Researcher: A cysteine, the first of an adjacent pair, sits in a loop at this site on a DUF4180 domain-containing protein from Pseudoalteromonas.

The target is: MHQSFPLIICAQQELDYLKDESDLESFLFNLDENQKNQVILIAKNGQHFDLNNNQLAPLSDTDLAKRVTQHLTQEGICCLSKVTRLTTQQAFSLLES

The starting minibinder is: NPPDEDGPYLPVPSRALADVLEAEGDWELVEVRPARDVPDEAGRDRFLAQGVSEVFLLRRRPQ

Here is the predicted structure of the unmutated complex.
């Protein structure tokens, strides 16, 4: 993999924040090959790519907000209903807080 | 005017969330207070149960 950490990872309905390679390995441990083929990685510069380092089309700010707020709500964070769009930098800031 | 989360004010549990909402332009951060000092009992209990120690109070910007 050619991108530096931290990264955001999405697989189907799951999203997580990866501090390092160990976090990536832990996230992937439970995925089968079809699920791994659907993984989206997001770098702080906004680049989206797959596990083979092929570039992917970016998620919209609306789609990114939906995934991040759903993840944070599952983590027990309240008061996210007013967040409807997130840039990549904002997404990292919320996940790192 | 209404003083609590049902009015023009929105308490949020982190600086990062306050910053996101301020960047959208409709909200401004007006106060940071300890979660124990939130007067609305239900809101206070919710924040404390989540381990929140400080609350960031946003006010909707007038137009």
């Amino acid at each position: 993999m050619h991108q530096s950490f931290p990264l955001i990872i999405c697989a189907q309905q799951e999203l997580d924040y990866l501090k390092d390679e160990s976090d990536l390995e832990s996230f992937l441990f439970n995925l089968d090959e079809n699920q791994k083929n659907q993984v989206i990685l997001i770098a702080k510069n906004g680049q989206h790519f797959d596990l083979n380092n092929n570039q992917l089309a970016p998620l919209s700010d609306t789609d990114l907000a939906k995934r991040v707020t759903q993840h944070l709500t599952q983590e027990g964070i309240c008061c996210l209903s007013k967040v409807t769009r997130l840039t990549t930098q904002q997404a990292f800031s919320l996940l790192e807080s | 005017n209404p003083p609590d989360e049902d009015g023009p004010y929105l308490p949020v549990p982190s600086r990062a969330l306050a910053d996101v909402l301020e960047a959208e332009g409709d909200w401004e951060l007006v106060e940071v207070r300890p979660a124990r000092d939130v007067p609305d009992e239900a809101g206070r209990d919710r924040f404390l149960a989540q381990g929140v120690s400080e609350v960031f109070l946003l006010r909707r910007r007038p137009q």

Modeller: All structures and binding effects here are predictions, not measurements, and may be mistaken. Mutations are always in the binder; residues numbered above 63 are the target's.

Researcher: Leu17, in helix 1, rests against target Leu80 and Leu94. What does Leu17 to Phe do?

Modeller: The modelled interface deteriorates, so the starting design remains our template. Phe also reaches Leu72 and Ile77, but its rigid ring may fit awkwardly.

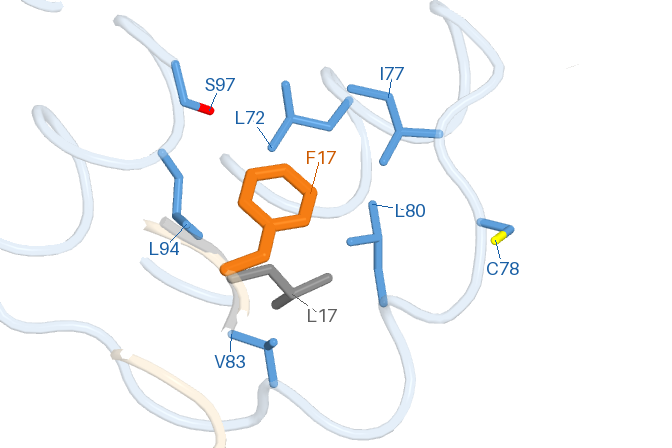
Leu17 to Phe near Leu72, Ile77, Leu80 and Leu94, with the old side chain gray, the new orange and target residues blue. In every panel, a dashed line is a polar contact in that particular model; the text goes by what most predictions agree on, which may be fewer bonds.

Researcher: Consider Pro11 to Ala, Val12 to Ile, Glu24 to Asn and Gln50 to Arg. The first two graze Cys79, Glu24 skims Lys82 through Arg85, and Gln50 hydrogen-bonds to Gly76's backbone.

Modeller: Together they worsen the modelled interface. Ile12 meets Cys79 and Asn24 bonds to Arg85's backbone, but Ala11 and Arg50 make no lasting contact. Losing the Gly76 bond, plus some Leu17 and Phe47 packing, may outweigh the gains.

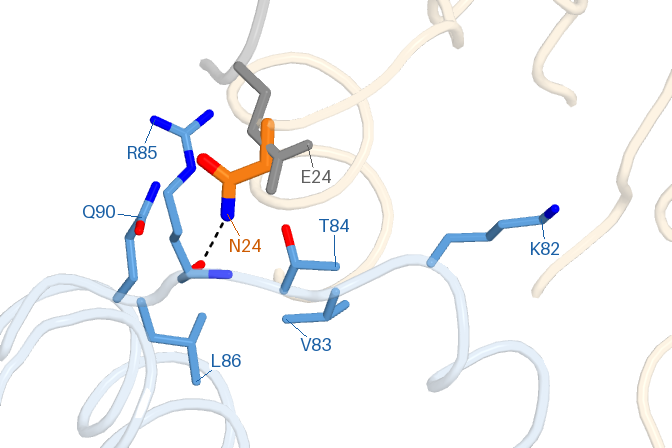
Glu24 to Asn beside target Lys82 through Leu86.

Researcher: What about Leu10 to Lys, Val12 to Pro, Leu21 to Glu and Glu24 to Pro? Both leucines touch Lys82, and Leu21 also meets Val83.

Modeller: The modelled interface deteriorates sharply, with no reliable placement. Prolines may disrupt strand 1 and helix 1, and Glu21 puts charge into a nonpolar contact.

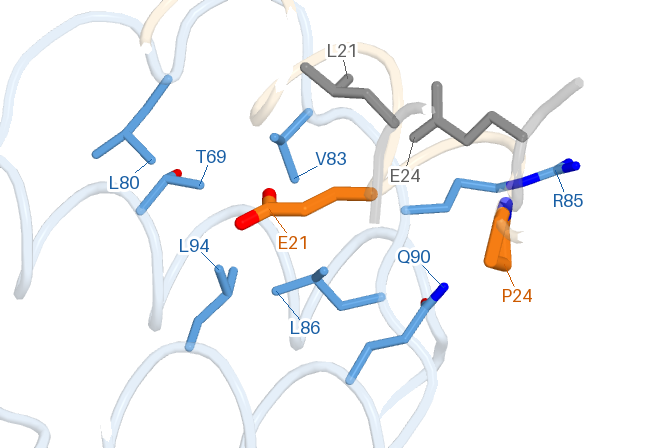
Leu21 to Glu and Glu24 to Pro, overlaid on the template's pose near target Val83 and Arg85.

Researcher: And Gln50 to Met, replacing Gly76's partner in helix 2?

Modeller: The modelled interface improves, and this becomes the template. Met lies against Ile77 and Cys78, whose nonpolar surfaces probably suit its flexible chain.

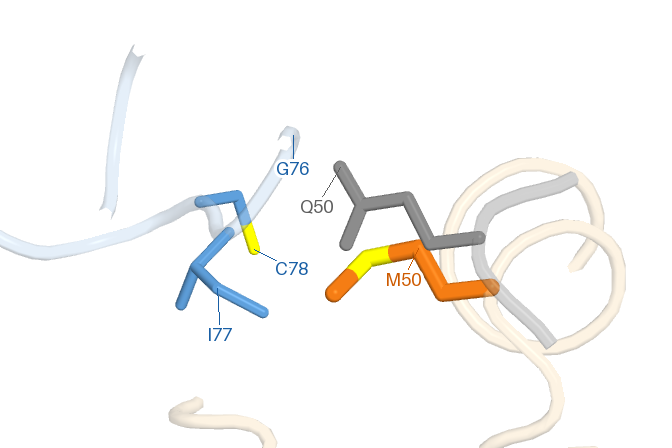
Gln50 to Met beside target Gly76, Ile77 and Cys78.

Researcher: At that Ile77 and Cys78 contact, how does Met50 to Phe fare?

Modeller: It makes the modelled interface worse. Phe touches only Gly76, while binder Pro13 and Phe47 lose Cys79, suggesting the ring cannot settle against this loop.

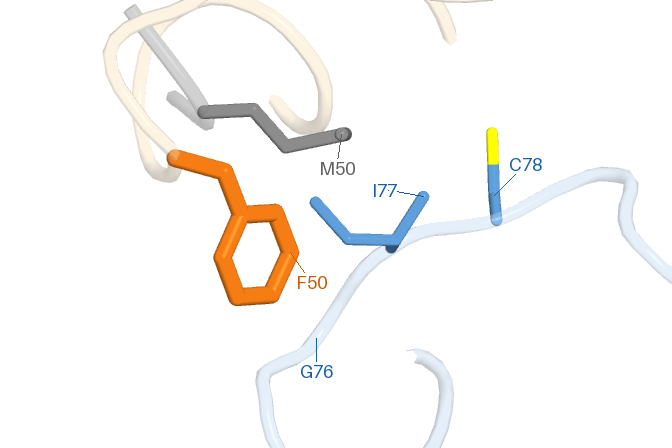
Met50 to Phe beside target Gly76, Ile77 and Cys78.

Researcher: Take Leu10 to Asn with Ala16 to Ser. Leu10 now just brushes Lys82; Ala16, in helix 1, sits against Leu94.

Modeller: The modelled interface deteriorates. Asn10 stays marginal, while Ser16 trades Leu94 for a hydrogen bond to Ser97, possibly a poor exchange.

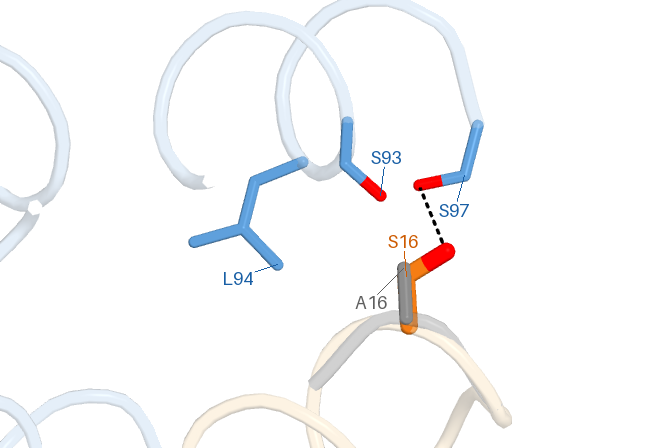
Ala16 to Ser near target Ser93, Leu94 and Ser97.

Researcher: What of Ala16 to Lys alone, at that Leu94 contact?

Modeller: Here the modelled deterioration is large. Lys bonds to Ser93's backbone but leaves Leu94, and binder Val20 loses Val83. A long, charged chain probably disturbs the helix's seating.

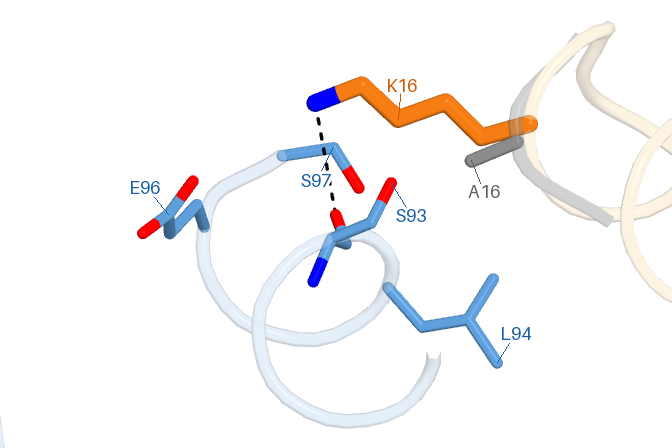
Ala16 to Lys near target Ser93, Leu94 and Glu96.

Researcher: Now Val12 to Ala, Pro13 to Ala, Ala16 to Val and Leu17 to Lys. Val12 grazes Cys79, Pro13 touches both cysteines, Ala16 meets Leu94, and Leu17 spans Cys79, Leu80 and Leu94.

Modeller: The modelled interface deteriorates severely, leaving the pose uncertain. Burying Lys17 among nonpolar residues is a plausible cause, though it is not isolated.

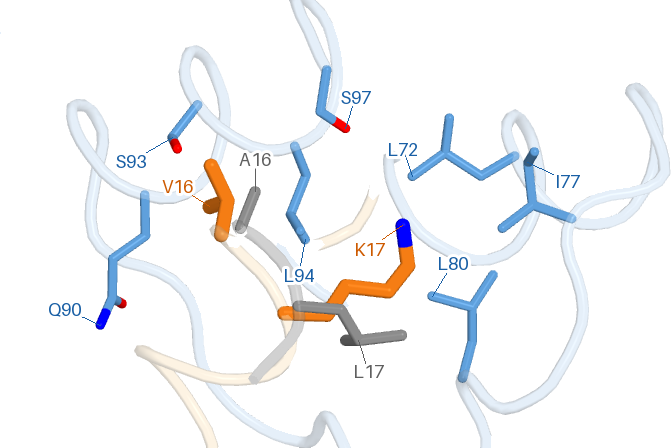
Leu17 to Lys and Ala16 to Val, overlaid on the template's pose near target Leu80 and Leu94.

Researcher: Suppose we combine Leu17 to Met, Leu21 to Tyr, Phe47 to Ile and Met50 to Gln. Leu17 has those same partners, Leu21 touches Lys82, Phe47 both cysteines, and Met50 Ile77 and Cys78.

Modeller: That improves the modelled interface, and all four enter the template. Met17 keeps leucine's partners, while Ile47 hardly reaches the cysteines. Tyr21 lies against Lys82 and Val83 and bonds to the Cys79 and Lys82 backbones. Gln50 retains methionine's packing and bonds to the Gly76 and Cys78 backbones. Satisfying the loop's backbone may explain the gain, but no single mutation can claim it.

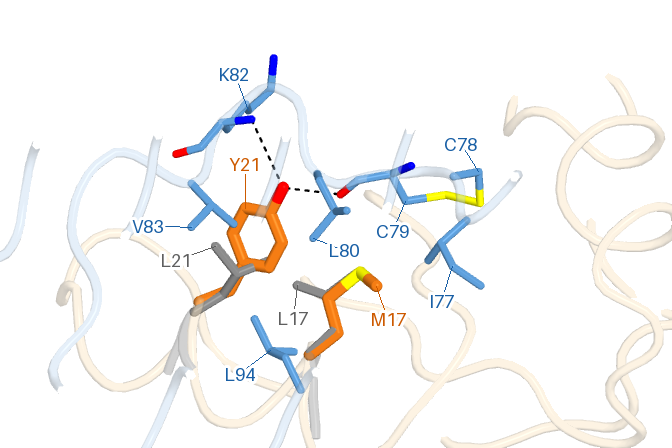
Leu17 to Met and Leu21 to Tyr near target Cys79, Leu80, Lys82 and Val83.

Researcher: Ala16 now touches Ser93 and Leu94, and Arg46, in helix 2, touches Cys78. What follows from Ala16 to Ser with Arg46 to Tyr?

Modeller: A poorer modelled interface. Tyr46 keeps Cys78; Ser16 bonds to Ser93 but loses Leu94, again hinting that polarity there is unhelpful.

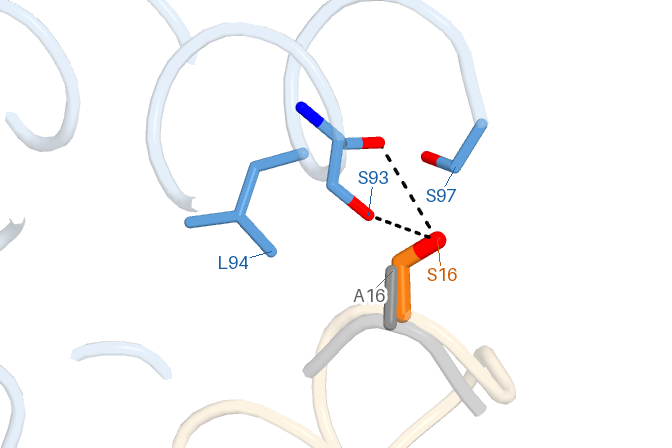
Ala16 to Ser beside target Ser93 and Leu94.

Researcher: How about Asp6 to Met, Tyr21 to Leu, Ala23 to Leu and Glu24 to Ser? Asp6 grazes Lys82, Ala23 grazes Gln90, Tyr21 bonds to the loop, and Glu24 has no stable partner.

Modeller: The modelled interface deteriorates greatly, with no dependable pose. Leucine cannot make tyrosine's hydrogen bonds, but earlier templates tolerate Leu21, so the surrounding changes probably matter too.

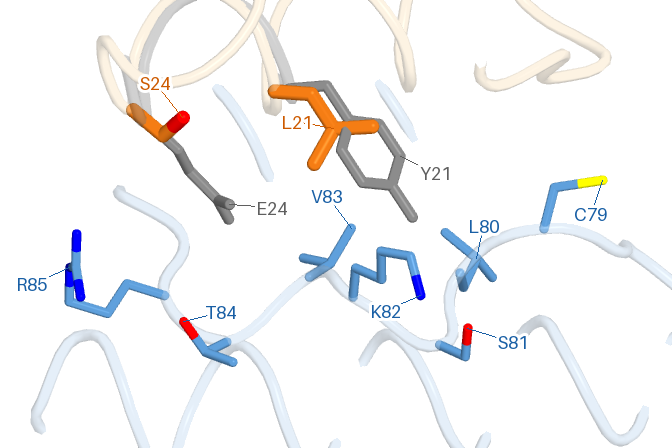
Tyr21 to Leu and Glu24 to Ser, overlaid on the template's pose along target Cys79 through Arg85.

Researcher: Val20, in helix 1, nestles among Val83, Leu86, Gln90 and Leu94. What happens with Val20 to Ser?

Modeller: The modelled interface becomes far worse, and no convincing placement emerges. Small, polar serine probably leaves this largely hydrophobic patch unfilled.

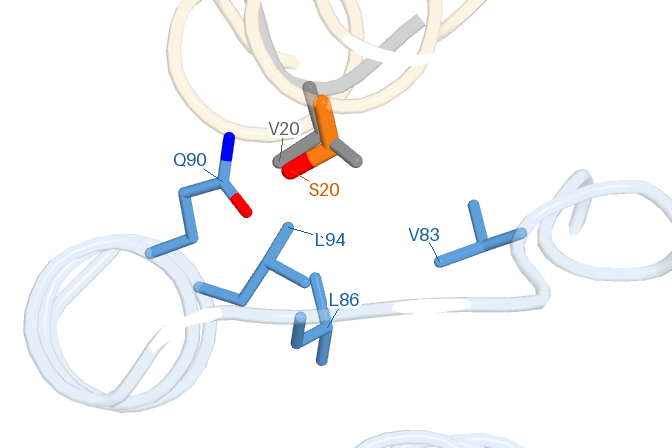
Val20 to Ser among target Val83, Leu86, Gln90 and Leu94.

Researcher: And Tyr21 to Trp, where tyrosine bonds to the Cys79 and Lys82 backbones?

Modeller: The modelled interface deteriorates steeply, and the pose is unresolved. Trp lacks the hydroxyl and may be too broad here.

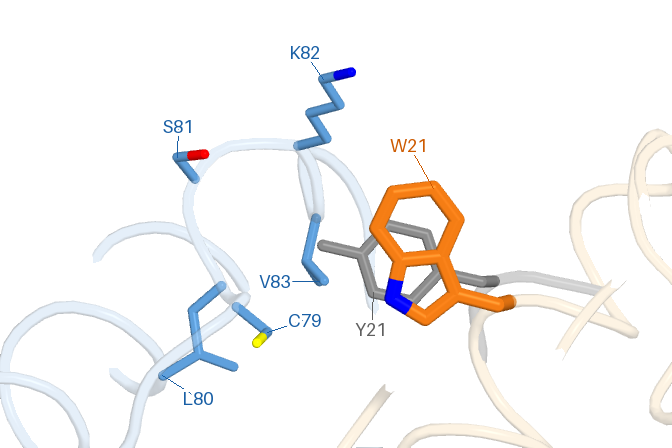
Tyr21 to Trp beside target Cys79 through Val83.

Researcher: Consider Leu10 to Asn, Glu24 to Gln, Arg46 to Gly and Gln50 to Leu. The first two lack steady partners, Arg46 touches Cys78, and Gln50 engages Gly76 through Cys78.

Modeller: There is a large deterioration in the modelled interface. Asn10 brushes Lys82 and Gln24 gains backbone bonds, but Gly46 scarcely reaches Cys78 and Leu50 keeps only Ile77. Helix 2's lost contacts, perhaps compounded by glycine's flexibility, may dominate.

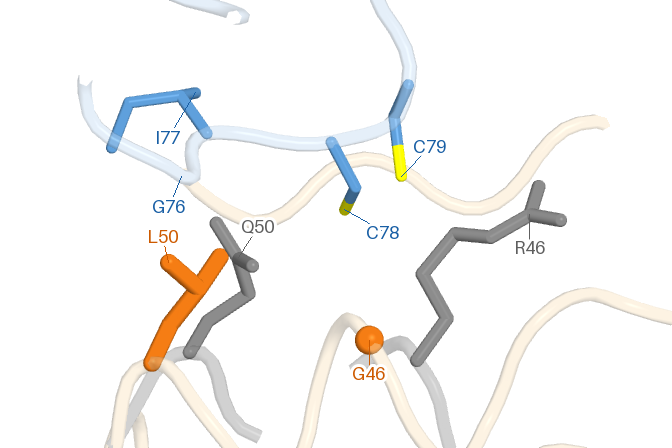
Gln50 to Leu and Arg46 to Gly beside target Gly76 through Cys79.

Researcher: What about Pro11 to Tyr with Glu24 to Gln? Pro11, in strand 1, skims Cys79, and Glu24 remains unpartnered.

Modeller: The modelled interface improves, so both join the template. Gln24 touches Val83 and hydrogen-bonds to the Lys82, Thr84 and Arg85 backbones and Thr84's side chain. Tyr11 stays peripheral, and Ala16 loses Ser93 and Leu94. Unlike glutamate, glutamine's side chain can donate hydrogen bonds, which may help, though Tyr11 could contribute.

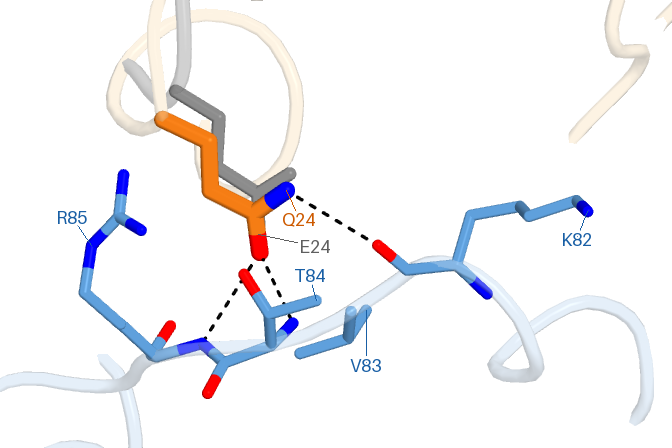
Glu24 to Gln beside target Lys82 through Arg85.

Researcher: And Val20 to Thr with Arg46 to Tyr? Val20 still contacts Val83, Leu86, Gln90 and Leu94, and Arg46 contacts Cys78.

Modeller: The modelled interface deteriorates markedly. Tyr46 keeps Cys78, but Thr20 retains only Val83. Its hydroxyl probably suits that patch poorly, although Tyr46 may share the blame.

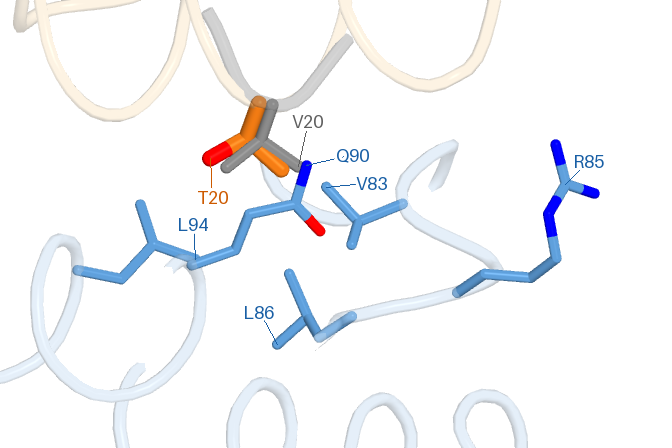
Val20 to Thr among target Val83, Leu86, Gln90 and Leu94.

Researcher: Which design comes out best?

Modeller: The mutant carrying Tyr11, Met17, Tyr21, Gln24 and Ile47, with Gln50 restored. Its modelled interface is far better than the starting one.

Its sequence is: NPPDEDGPYLYVPSRAMADVYEAQGDWELVEVRPARDVPDEAGRDRILAQGVSEVFLLRRRPQ

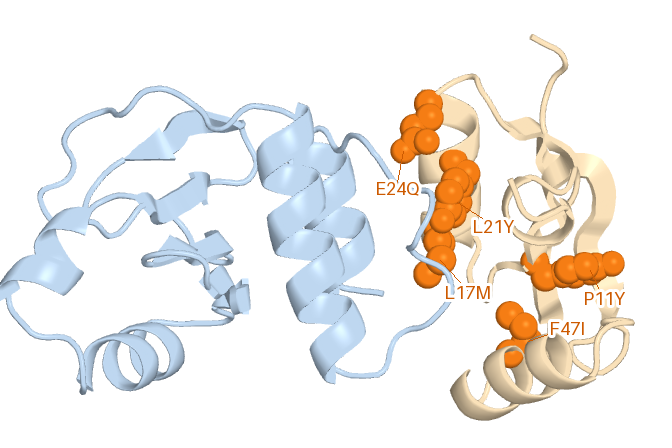
The final complex, target pale blue and binder pale orange, with side chains that differ from the start as orange spheres.

Researcher: What does this target want from a binder?

Modeller: The predictions favor a hydrophobic center flanked by hydrogen bonds to the target's loop backbone. Binder Val20 covers Val83, Leu86 and Leu94, Met or Leu at 17 meets Leu80, and Pro13 and Arg46 rest against the cysteine pair. Tyr21, Gln24 and Gln50 supply the hydrogen bonds, though Met50 beats Gln in the starting context. The predictions disfavor polar residues at 20, Ser or Lys replacing Ala16, Phe at 17 or 50, and Trp at 21.